Designing a minibinder against MraZ

The target is the transcriptional regulator MraZ from an Armatimonadota bacterium.

Target sequence: MRQRVFIGGYFHSLDDKCRVVIPPPYRSLLGERFVITKGLHGCLWILKQDNWAVIQQRLQSESLSREILVLQRFLSGGAGECTPDNQGRILIPPVLREYARIDKDVVIIGASNRVELWAKEVWVEYNANLKDEDIEACLARVNLS

Starting binder sequence: MSLEEKMRKFLKSVEKAYEEFKEAGGNDEEALEEFLEDVNLAFRYFLLKVILDPSFLEAYEEMFRKVDKIVDDMEDLFDERQEELEDEDDSD

The two are predicted to dock like this:
């Protein structure tokens, strides 16, 4: 069975306790318990529990190369389980906030099989090269015929 | 073209893609995956523009809600077609 994808994006702010609301459509797909960890390019990944388990199983079954040990330390060293509170909020741990340079404003996006959480300024800088011509080409491709 | 016009054009393209997906049988997984990749690229663009100019936030939210519904319907159709194929195999 094909897994449903995360699409779109939102922007929010952390509250005084460094919590962020996970948008309801994303919470519906993530379930009651999920994982937050370091992602590529200075973002955080928010992963369904079963996707996290597959990642962990693969990392444990690989031959221990230098690259695998670095990846294991990177992904597992800051990972945390999340259970949203009654307002749908999760705490962003200090080690992950430091890695992602998150202060207050965040961008939360769907990225197919995962949710990504970005500091707003980092997101804007990372995407600075998106231009109107790129979206026009994308709109032409979205038409399946 | 204004940002709102680009959002309307994107929604129309998504609506057309859904109709074509249905007419082709609703079972082409590769086409669905390529479409969803392009949808997410478009959302990265629109979200960036709204962050830079929040006056477009309401238009973005309306467009997103409609696109999200269409994507859900496309994924529902694909799942129904897959279940129909599985039921045929099991019934034999």
């Amino acid at each position: 069975m094909r897994q449903r994808v995360f699409i779109g994006g939102y922007f929010h702010s952390l509250d005084d306790k460094c919590r962020v609301v996970i948008p309801p459509p994303y919470r519906s797909l993530l379930g009651e318990r999920f994982v937050i960890t370091k992602g590529l390019h200075g973002c955080l990944w928010i992963l369904k529990q079963d996707n996290w388990a597959v990642i962990q199983q693969r990392l444990q079954s690989e031959s221990l190369s230098r690259e695998i040990l670095v990846l294991q330390r990177f992904l597992s060293g800051g990972a945390g389980e999340c259970t949203p509170d009654n307002q749908g909020r999760i705490l962003i741990p200090p080690v992950l906030r430091e890695y992602a340079r998150i202060d207050k404003d965040v961008v939360i996006i769907g990225a197919s099989n995962r949710v990504e959480l970005w500091a707003k300024e980092v997101w804007v800088e990372y995407n600075a090269n998106l231009k109107d011509e790129d979206i026009e080409a994308c709109l032409a491709r979205v038409n399946l015929s | 073209m204004s940002l709102e016009e680009k959002m309307r054009k994107f929604l129309k393209s998504v609506e057309k893609a859904y109709e074509e997906f249905k007419e082709a049988g609703g079972n082409d997984e590769e086409a669905l995956e390529e479409f969803l990749e392009d949808v997410n690229l478009a959302f990265r663009y629109f979200l960036l523009k709204v962050i830079l100019d929040p006056s477009f936030l309401e238009a973005y939210e309306e467009m997103f809600r409609k696109v999200d519904k269409i994507v859900d319907d496309m994924e529902d159709l694909f799942d129904e077609r897959q279940e129909e194929l599985e039921d045929e195999d099991d019934s034999d």

All structures and binding changes described here are computed predictions, and none has been checked by measurement.

What does Asp38Asn+Phe64Gln do to the starting binder?

Prediction: Predicted affinity is higher. On binder helix 2, Asn38 trades a salt bridge with target Arg141 for a hydrogen bond to that residue's backbone. On helix 3, Gln64 gives up the phenyl ring's contact with target Ile7 and Gly8, stays against Tyr10 and hydrogen-bonds to the Gly9 backbone. Amides may suit these accessible backbone groups, though neither mutation is tested alone. This mutant becomes the reference, the best design so far, on which further mutations are made.

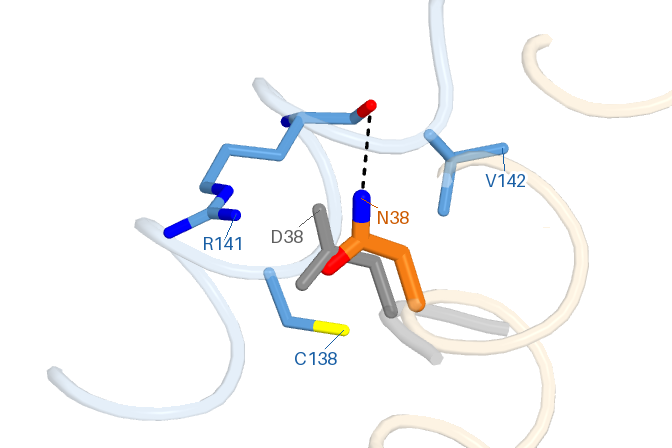
Asp38Asn beside target Cys138, Arg141 and Val142, with the old side chain gray, the new one orange and target residues blue. In every panel, a dashed line is a polar contact in that particular model; the discussion ignores those that don't recur across predictions.

How does Leu32Glu+Arg44Tyr compare with the reference?

Prediction: It is predicted to bind far worse. Binder Glu32 forms a salt bridge with target Arg2, which leucine rested against. Binder Tyr44 loses arginine's hydrogen bond to target Asn127, keeps Trp123, and adds Ile109 and a hydrogen bond to the Gly110 backbone. These plausible contacts do not explain the drop, and either mutation could be responsible.

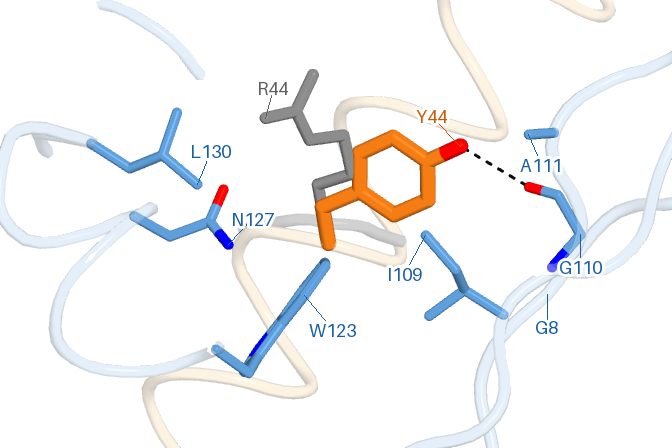
Arg44Tyr among target Ile109, Gly110, Trp123 and Asn127.

What happens with Ser13Ala, on binder helix 1?

Prediction: Predicted affinity is about the same. Alanine sits against target Val142 as serine does, so the hydroxyl appears dispensable next to this nonpolar residue. The reference keeps serine.

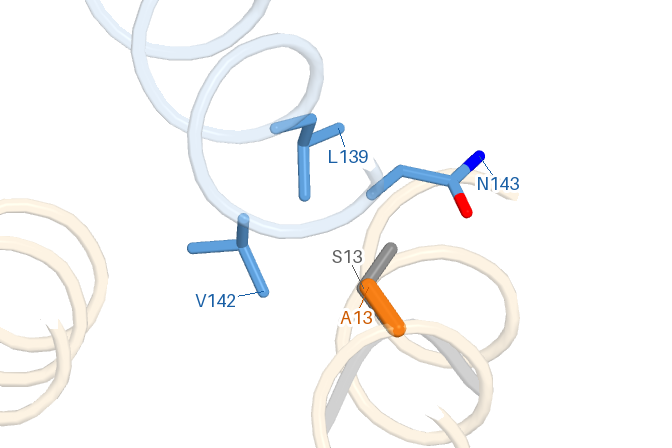
Ser13Ala near target Leu139, Val142 and Asn143.

What is the effect of Glu34Phe, on helix 2?

Prediction: The mutant comes out level with the reference and is not kept. Binder Glu34 has no lasting contact with the target, whereas the phenyl ring lies against target Arg141. Aromatic rings often pair well with arginine, but this contact brings no evident benefit.

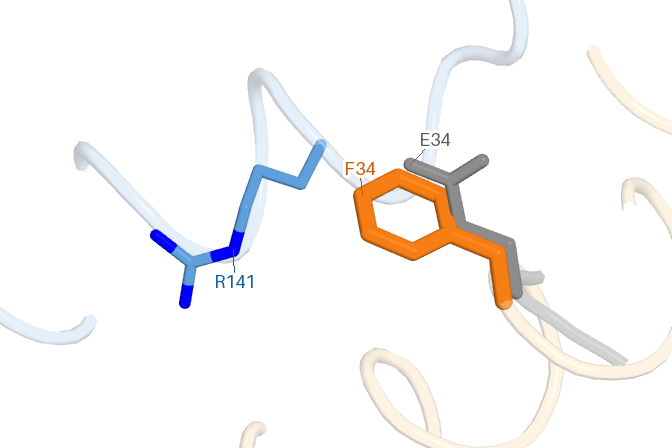
Glu34Phe beside target Arg141.

How does Lys16Tyr+Leu47Ile fare?

Prediction: It is predicted to bind about as well as the reference, which stays. Binder Tyr16 meets target Asn143 just as lysine does. Binder Ile47 retains leucine's contacts with target Phe11, Val107 and Trp123, while exchanging Gly9 for Ile109. This hydrophobic patch seems to accept either aliphatic shape.

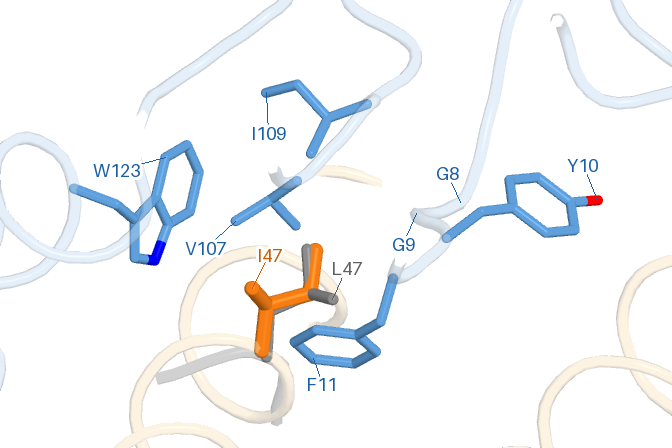
Leu47Ile among target Gly9, Phe11, Val107, Ile109 and Trp123.

What follows from Asp68Ile, on helix 3?

Prediction: The mutant comes out ahead in the prediction. Binder Asp68 hydrogen-bonds to target Tyr10, while isoleucine instead leans on target Ile7. Covering a hydrophobic side chain probably repays more than the lost bond, since a carboxylate is costly to pull out of water. Elsewhere, binder Leu48 gains target Trp123, and binder Leu47 loses target Phe11 and Val107. The new reference carries Asp38Asn+Phe64Gln+Asp68Ile.

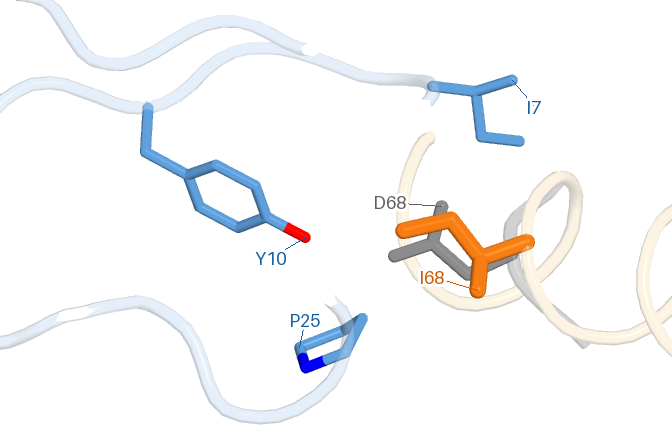
Asp68Ile near target Ile7, Tyr10 and Pro25.

What does Phe10Tyr do on binder helix 1?

Prediction: Predicted affinity is lower, so phenylalanine stays. Both rings rest on target Leu139, but tyrosine adds a hydroxyl that finds no hydrogen-bond partner on the target. A polar group may be unwelcome beside this leucine. The effect could also be indirect, as binder Asn40 loses its bond to the target Gly8 backbone and gains one to Ser112.

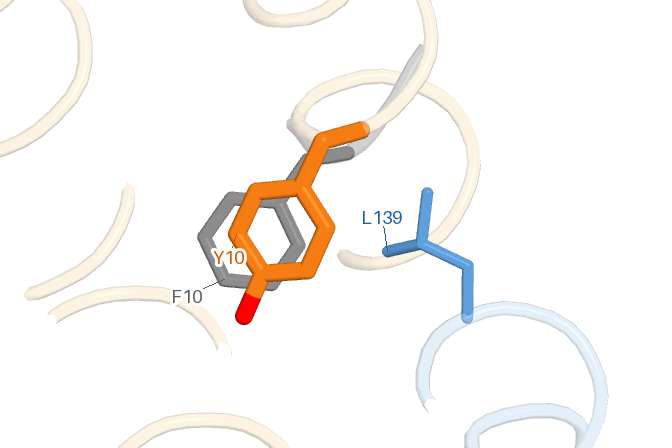
Phe10Tyr against target Leu139.

Where does Phe35Asn+Leu48Gly stand against the reference?

Prediction: It falls behind in the prediction. Binder Asn35 does not maintain phenylalanine's contact with target Val142. Binder Leu48 nestles among target Trp123, Val124, Asn127 and Leu130, whereas glycine only grazes Trp123. Both mutations remove hydrophobic surface, and glycine also tends to destabilize helices, so either could contribute.

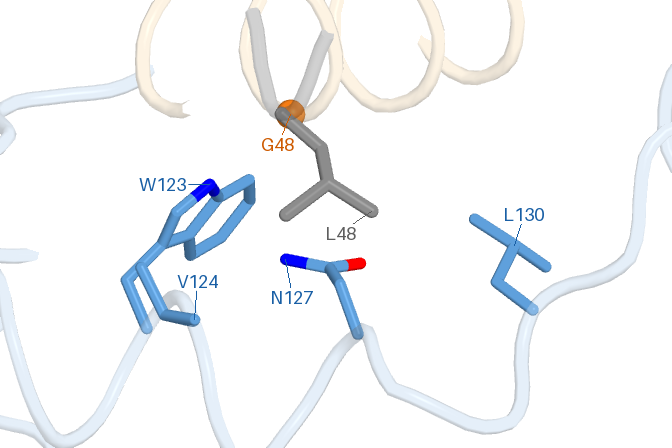
Leu48Gly facing target Trp123, Val124, Asn127 and Leu130.

What is the outcome of Leu47Phe+Glu75Ser?

Prediction: Predicted affinity is much lower. Binder Phe47 keeps target Gly9 and Trp123 and spreads onto Tyr10, Phe11, Val107 and Ile109. On helix 3, binder Ser75 loses glutamate's salt bridge with target Arg2 and hydrogen bond to the Val5 backbone, and only brushes Gln3 and Arg4. Binder Glu29, Leu32 and Glu33 also let go of target Arg2. A loosened hold on the target's N-terminal segment is a likely cause, though the ring may also crowd its site.

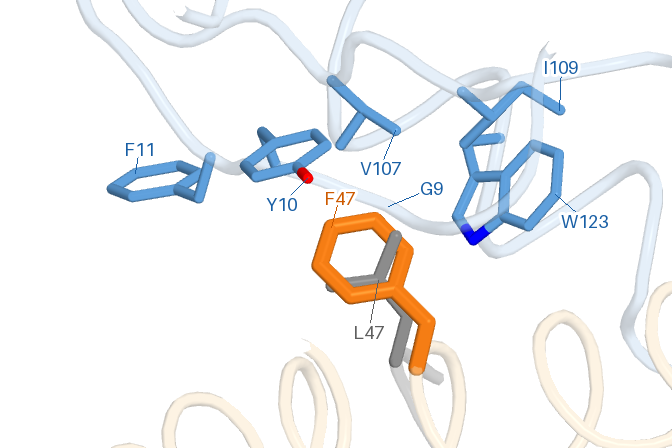
Leu47Phe among target Gly9, Tyr10, Phe11, Val107, Ile109 and Trp123.

How does the binder respond to Phe35Ile?

Prediction: There is essentially no change in predicted affinity, and the reference stands. Isoleucine makes only glancing contact with target Val142, where phenylalanine sits against it, but binder Ala17 now reaches that valine. An aromatic ring seems unnecessary at position 35.

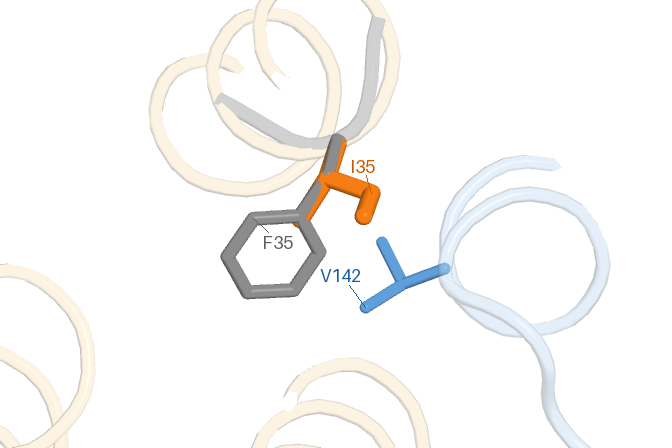
Phe35Ile beside target Val142.

What does Phe43His+Asp76His do?

Prediction: This mutant is predicted to bind worse. Binder His43 covers target Gly8 as phenylalanine does, but with a more polar ring. Binder His76 loses aspartate's salt bridge to target Arg4, although binder Asp72 forms one instead. Poorer hydrophobic cover or the loss of an acid near the arginine could each explain the decline.

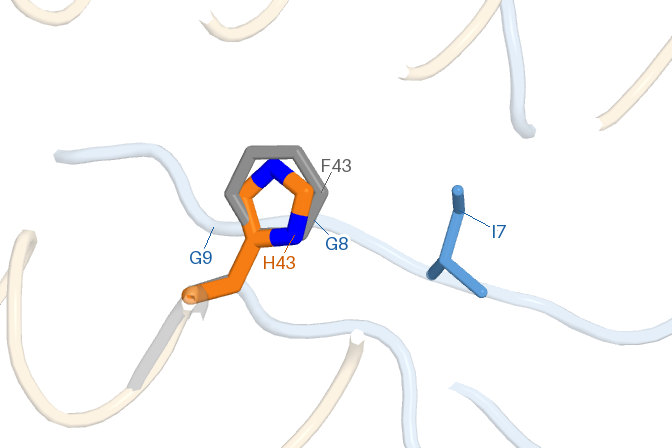
Phe43His over target Ile7, Gly8 and Gly9.

How does Leu47Tyr+Glu75Asp compare?

Prediction: It comes out far behind in the prediction. Binder Tyr47 leaves target Trp123, lies along Gly9, Tyr10, Phe11 and Val107, and hydrogen-bonds to the backbone of Tyr10 and Phe11. Binder Asp75 preserves the salt bridge with target Arg2 but lacks glutamate's bond to the Val5 backbone. Like Leu47Phe+Glu75Ser, this mutant combines a ring at 47 with a shorter side chain at 75, so crowding and lost reach cannot be told apart. Keeping the negative charge does not rescue the combination.

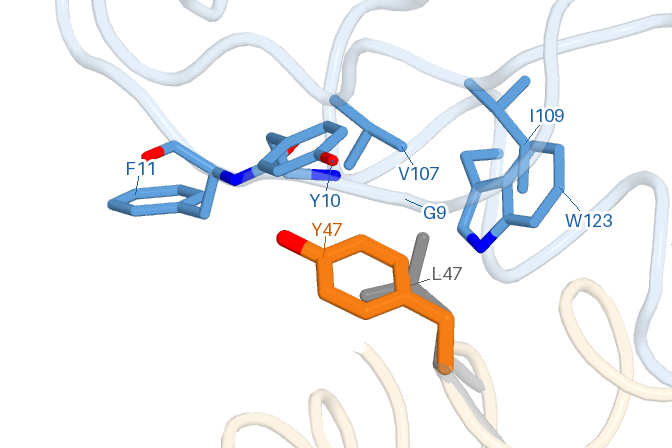
Leu47Tyr beside target Gly9, Tyr10, Phe11, Val107 and Trp123.

What happens with Leu32Lys+Phe35Thr?

Prediction: Predicted affinity is lower. Binder Leu32 and Phe35 touch target Arg2 and Val142 respectively, and neither replacement holds a stable contact. Binder Glu29 and Glu33 lose target Arg2 as well, perhaps because lysine repels it. A polar residue at 35 may also cost something, which would fit both the earlier asparagine mutant and the tolerance of isoleucine.

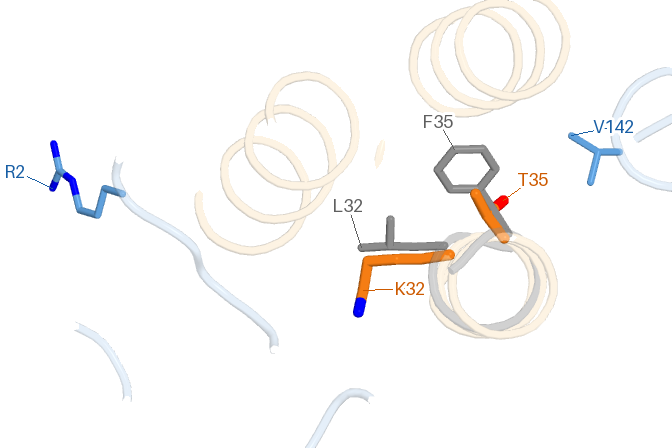
Leu32Lys+Phe35Thr with target Arg2 and Val142.

What is the effect of Asp79Asn, on helix 3?

Prediction: The mutant is predicted to bind about equally well and is not carried forward. Binder Asn79 gives up the salt bridge to target Arg4, instead touching Met1 and Arg2 and hydrogen-bonding to the Arg2 backbone. Binder Asp72 pairs with target Arg4, which may help offset the loss.

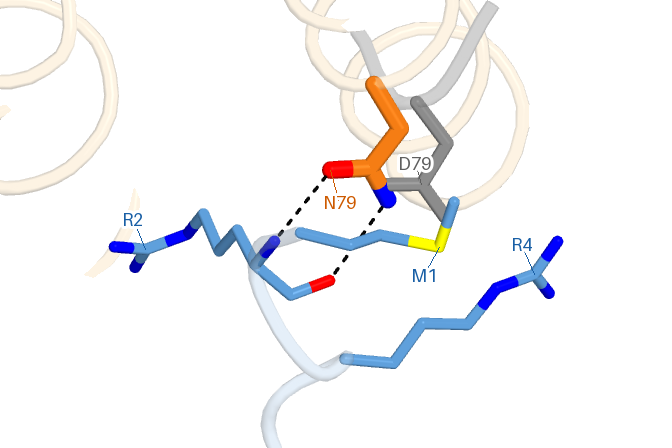
Asp79Asn near target Met1, Arg2 and Arg4.

How does Ala31Leu+Asp72Glu fare?

Prediction: It ties with the reference in the prediction and is set aside. Binder Leu31 reaches target Leu144, which alanine does not, while either acid at binder position 72 only skims target Arg4. The added hydrophobic contact near the target's C-terminus seems to count for little.

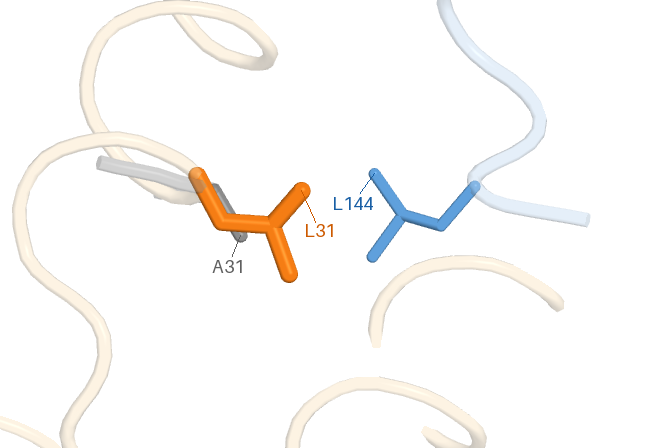
Ala31Leu beside target Leu144.

What does Ala42Ile do on helix 2?

Prediction: Predicted affinity hardly moves, so alanine stays. Binder Ala42 makes only faint contact with target Ile135 and Cys138, whereas isoleucine settles against Cys138 and Leu139. There appears to be room for a larger nonpolar side chain, but no clear reward for filling it.

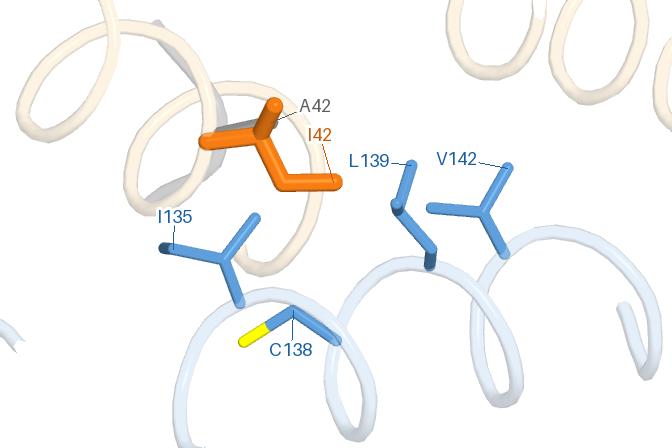
Ala42Ile facing target Ile135, Cys138, Leu139 and Val142.

Where does Lys16Gln+Phe35Ile stand?

Prediction: It comes out neither ahead nor behind, leaving the reference unchanged. Binder Gln16 keeps lysine's contact with target Asn143, and binder Ile35 lies against target Leu144 in place of Val142. This again suggests that position 16 needs no charge and position 35 no ring.

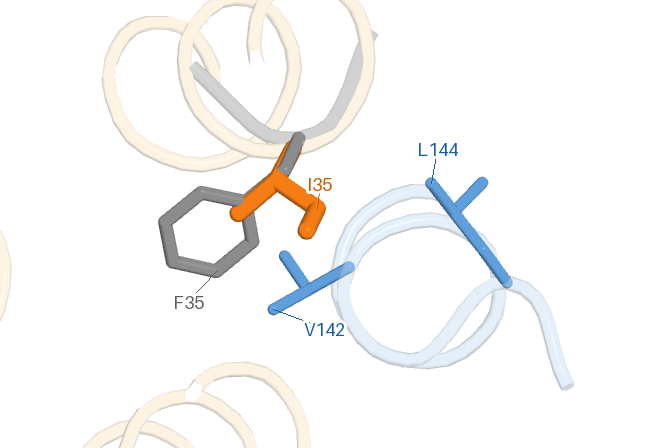
Phe35Ile near target Val142 and Leu144.

What follows from Leu52Glu?

Prediction: Predicted affinity is about the same, and leucine is retained. Binder Leu52 scarcely reaches target Val124, and glutamate makes no persistent contact. The position probably lies far enough toward the rim of the interface to tolerate a charge.

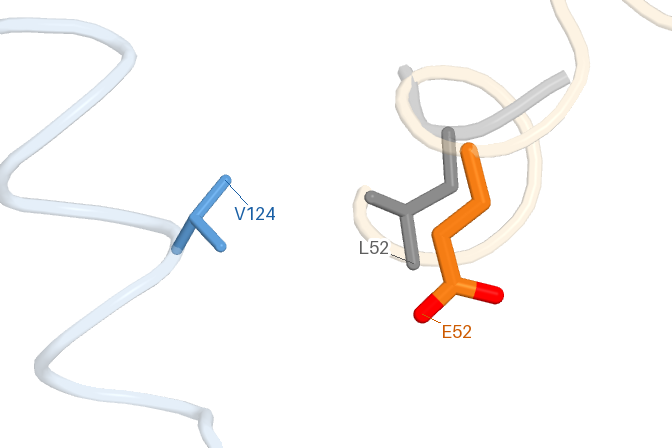
Leu52Glu near target Val124.

How does Ser13Ala+Asn40Met compare with the reference?

Prediction: It is predicted to bind much as the reference does and is not adopted. Binder Ala13 keeps serine's contact with target Val142. Binder Met40 loses asparagine's hydrogen bonds to the backbone of target Phe6 and Gly8, but stays on Ile7 and adds Ala111 and Ser112. Since Ser13Ala alone is neutral, methionine's packing plausibly makes up for those bonds.

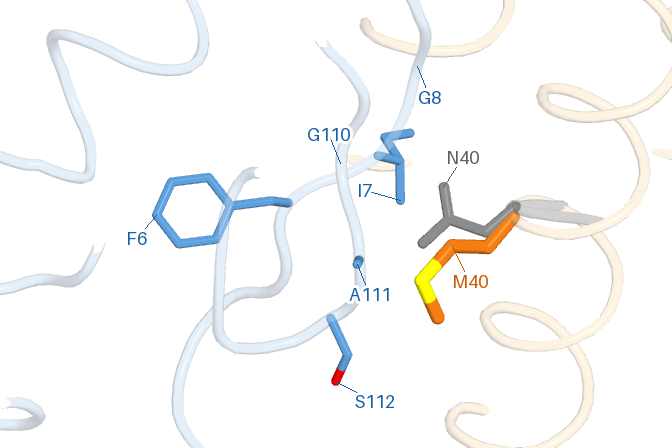
Asn40Met among target Phe6, Ile7, Gly8, Ala111 and Ser112.

The best design overall is Asp38Asn+Phe64Gln+Asp68Ile, which is predicted to bind better than the starting binder and has a confidently modelled interface.

Final binder sequence: MSLEEKMRKFLKSVEKAYEEFKEAGGNDEEALEEFLENVNLAFRYFLLKVILDPSFLEAYEEMQRKVIKIVDDMEDLFDERQEELEDEDDSD

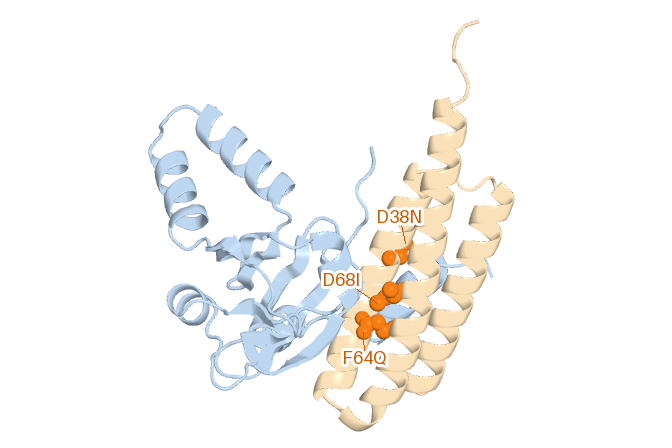
The final complex, with the target pale blue, the binder pale orange and side chains that differ from the start as orange spheres.

What, then, does this target want from a binder?

Along the target's stretch from Ile7 to Phe11, the predictions favor nonpolar cover for side chains and hydrogen bonds for the backbone. Isoleucine at binder position 68, against target Ile7, is the only mutation that raises predicted affinity on its own. Gln64, bonded to the target Gly9 backbone, is favored together with Asn38 at target Arg141. Binder position 40 accepts asparagine or methionine.

Around target Trp123, the predictions favor leucine or isoleucine at binder position 47, and support keeping Phe43, Arg44 and Leu48 nearby. Toward the target's C-terminus, they favor binder Phe10 over tyrosine against target Leu139, and phenylalanine or isoleucine at 35. Binder Lys6, Tyr45 and Lys49 pair with target Asp132 in the model but are untested. At target Arg2 and Arg4, the favored arrangement keeps binder Leu32, the long acidic Glu75 and Asp76, while Asp79 is replaceable.

The predictions argue against a ring at 47 combined with a shorter residue at 75, and against Leu32Glu+Arg44Tyr. They also caution against glycine at 48, polar residues at 35, lysine at 32 and histidines at 43 and 76, though all of these are seen only in double mutants. Extra nonpolar bulk at 31, 34 or 42 adds contact with the target without raising predicted affinity.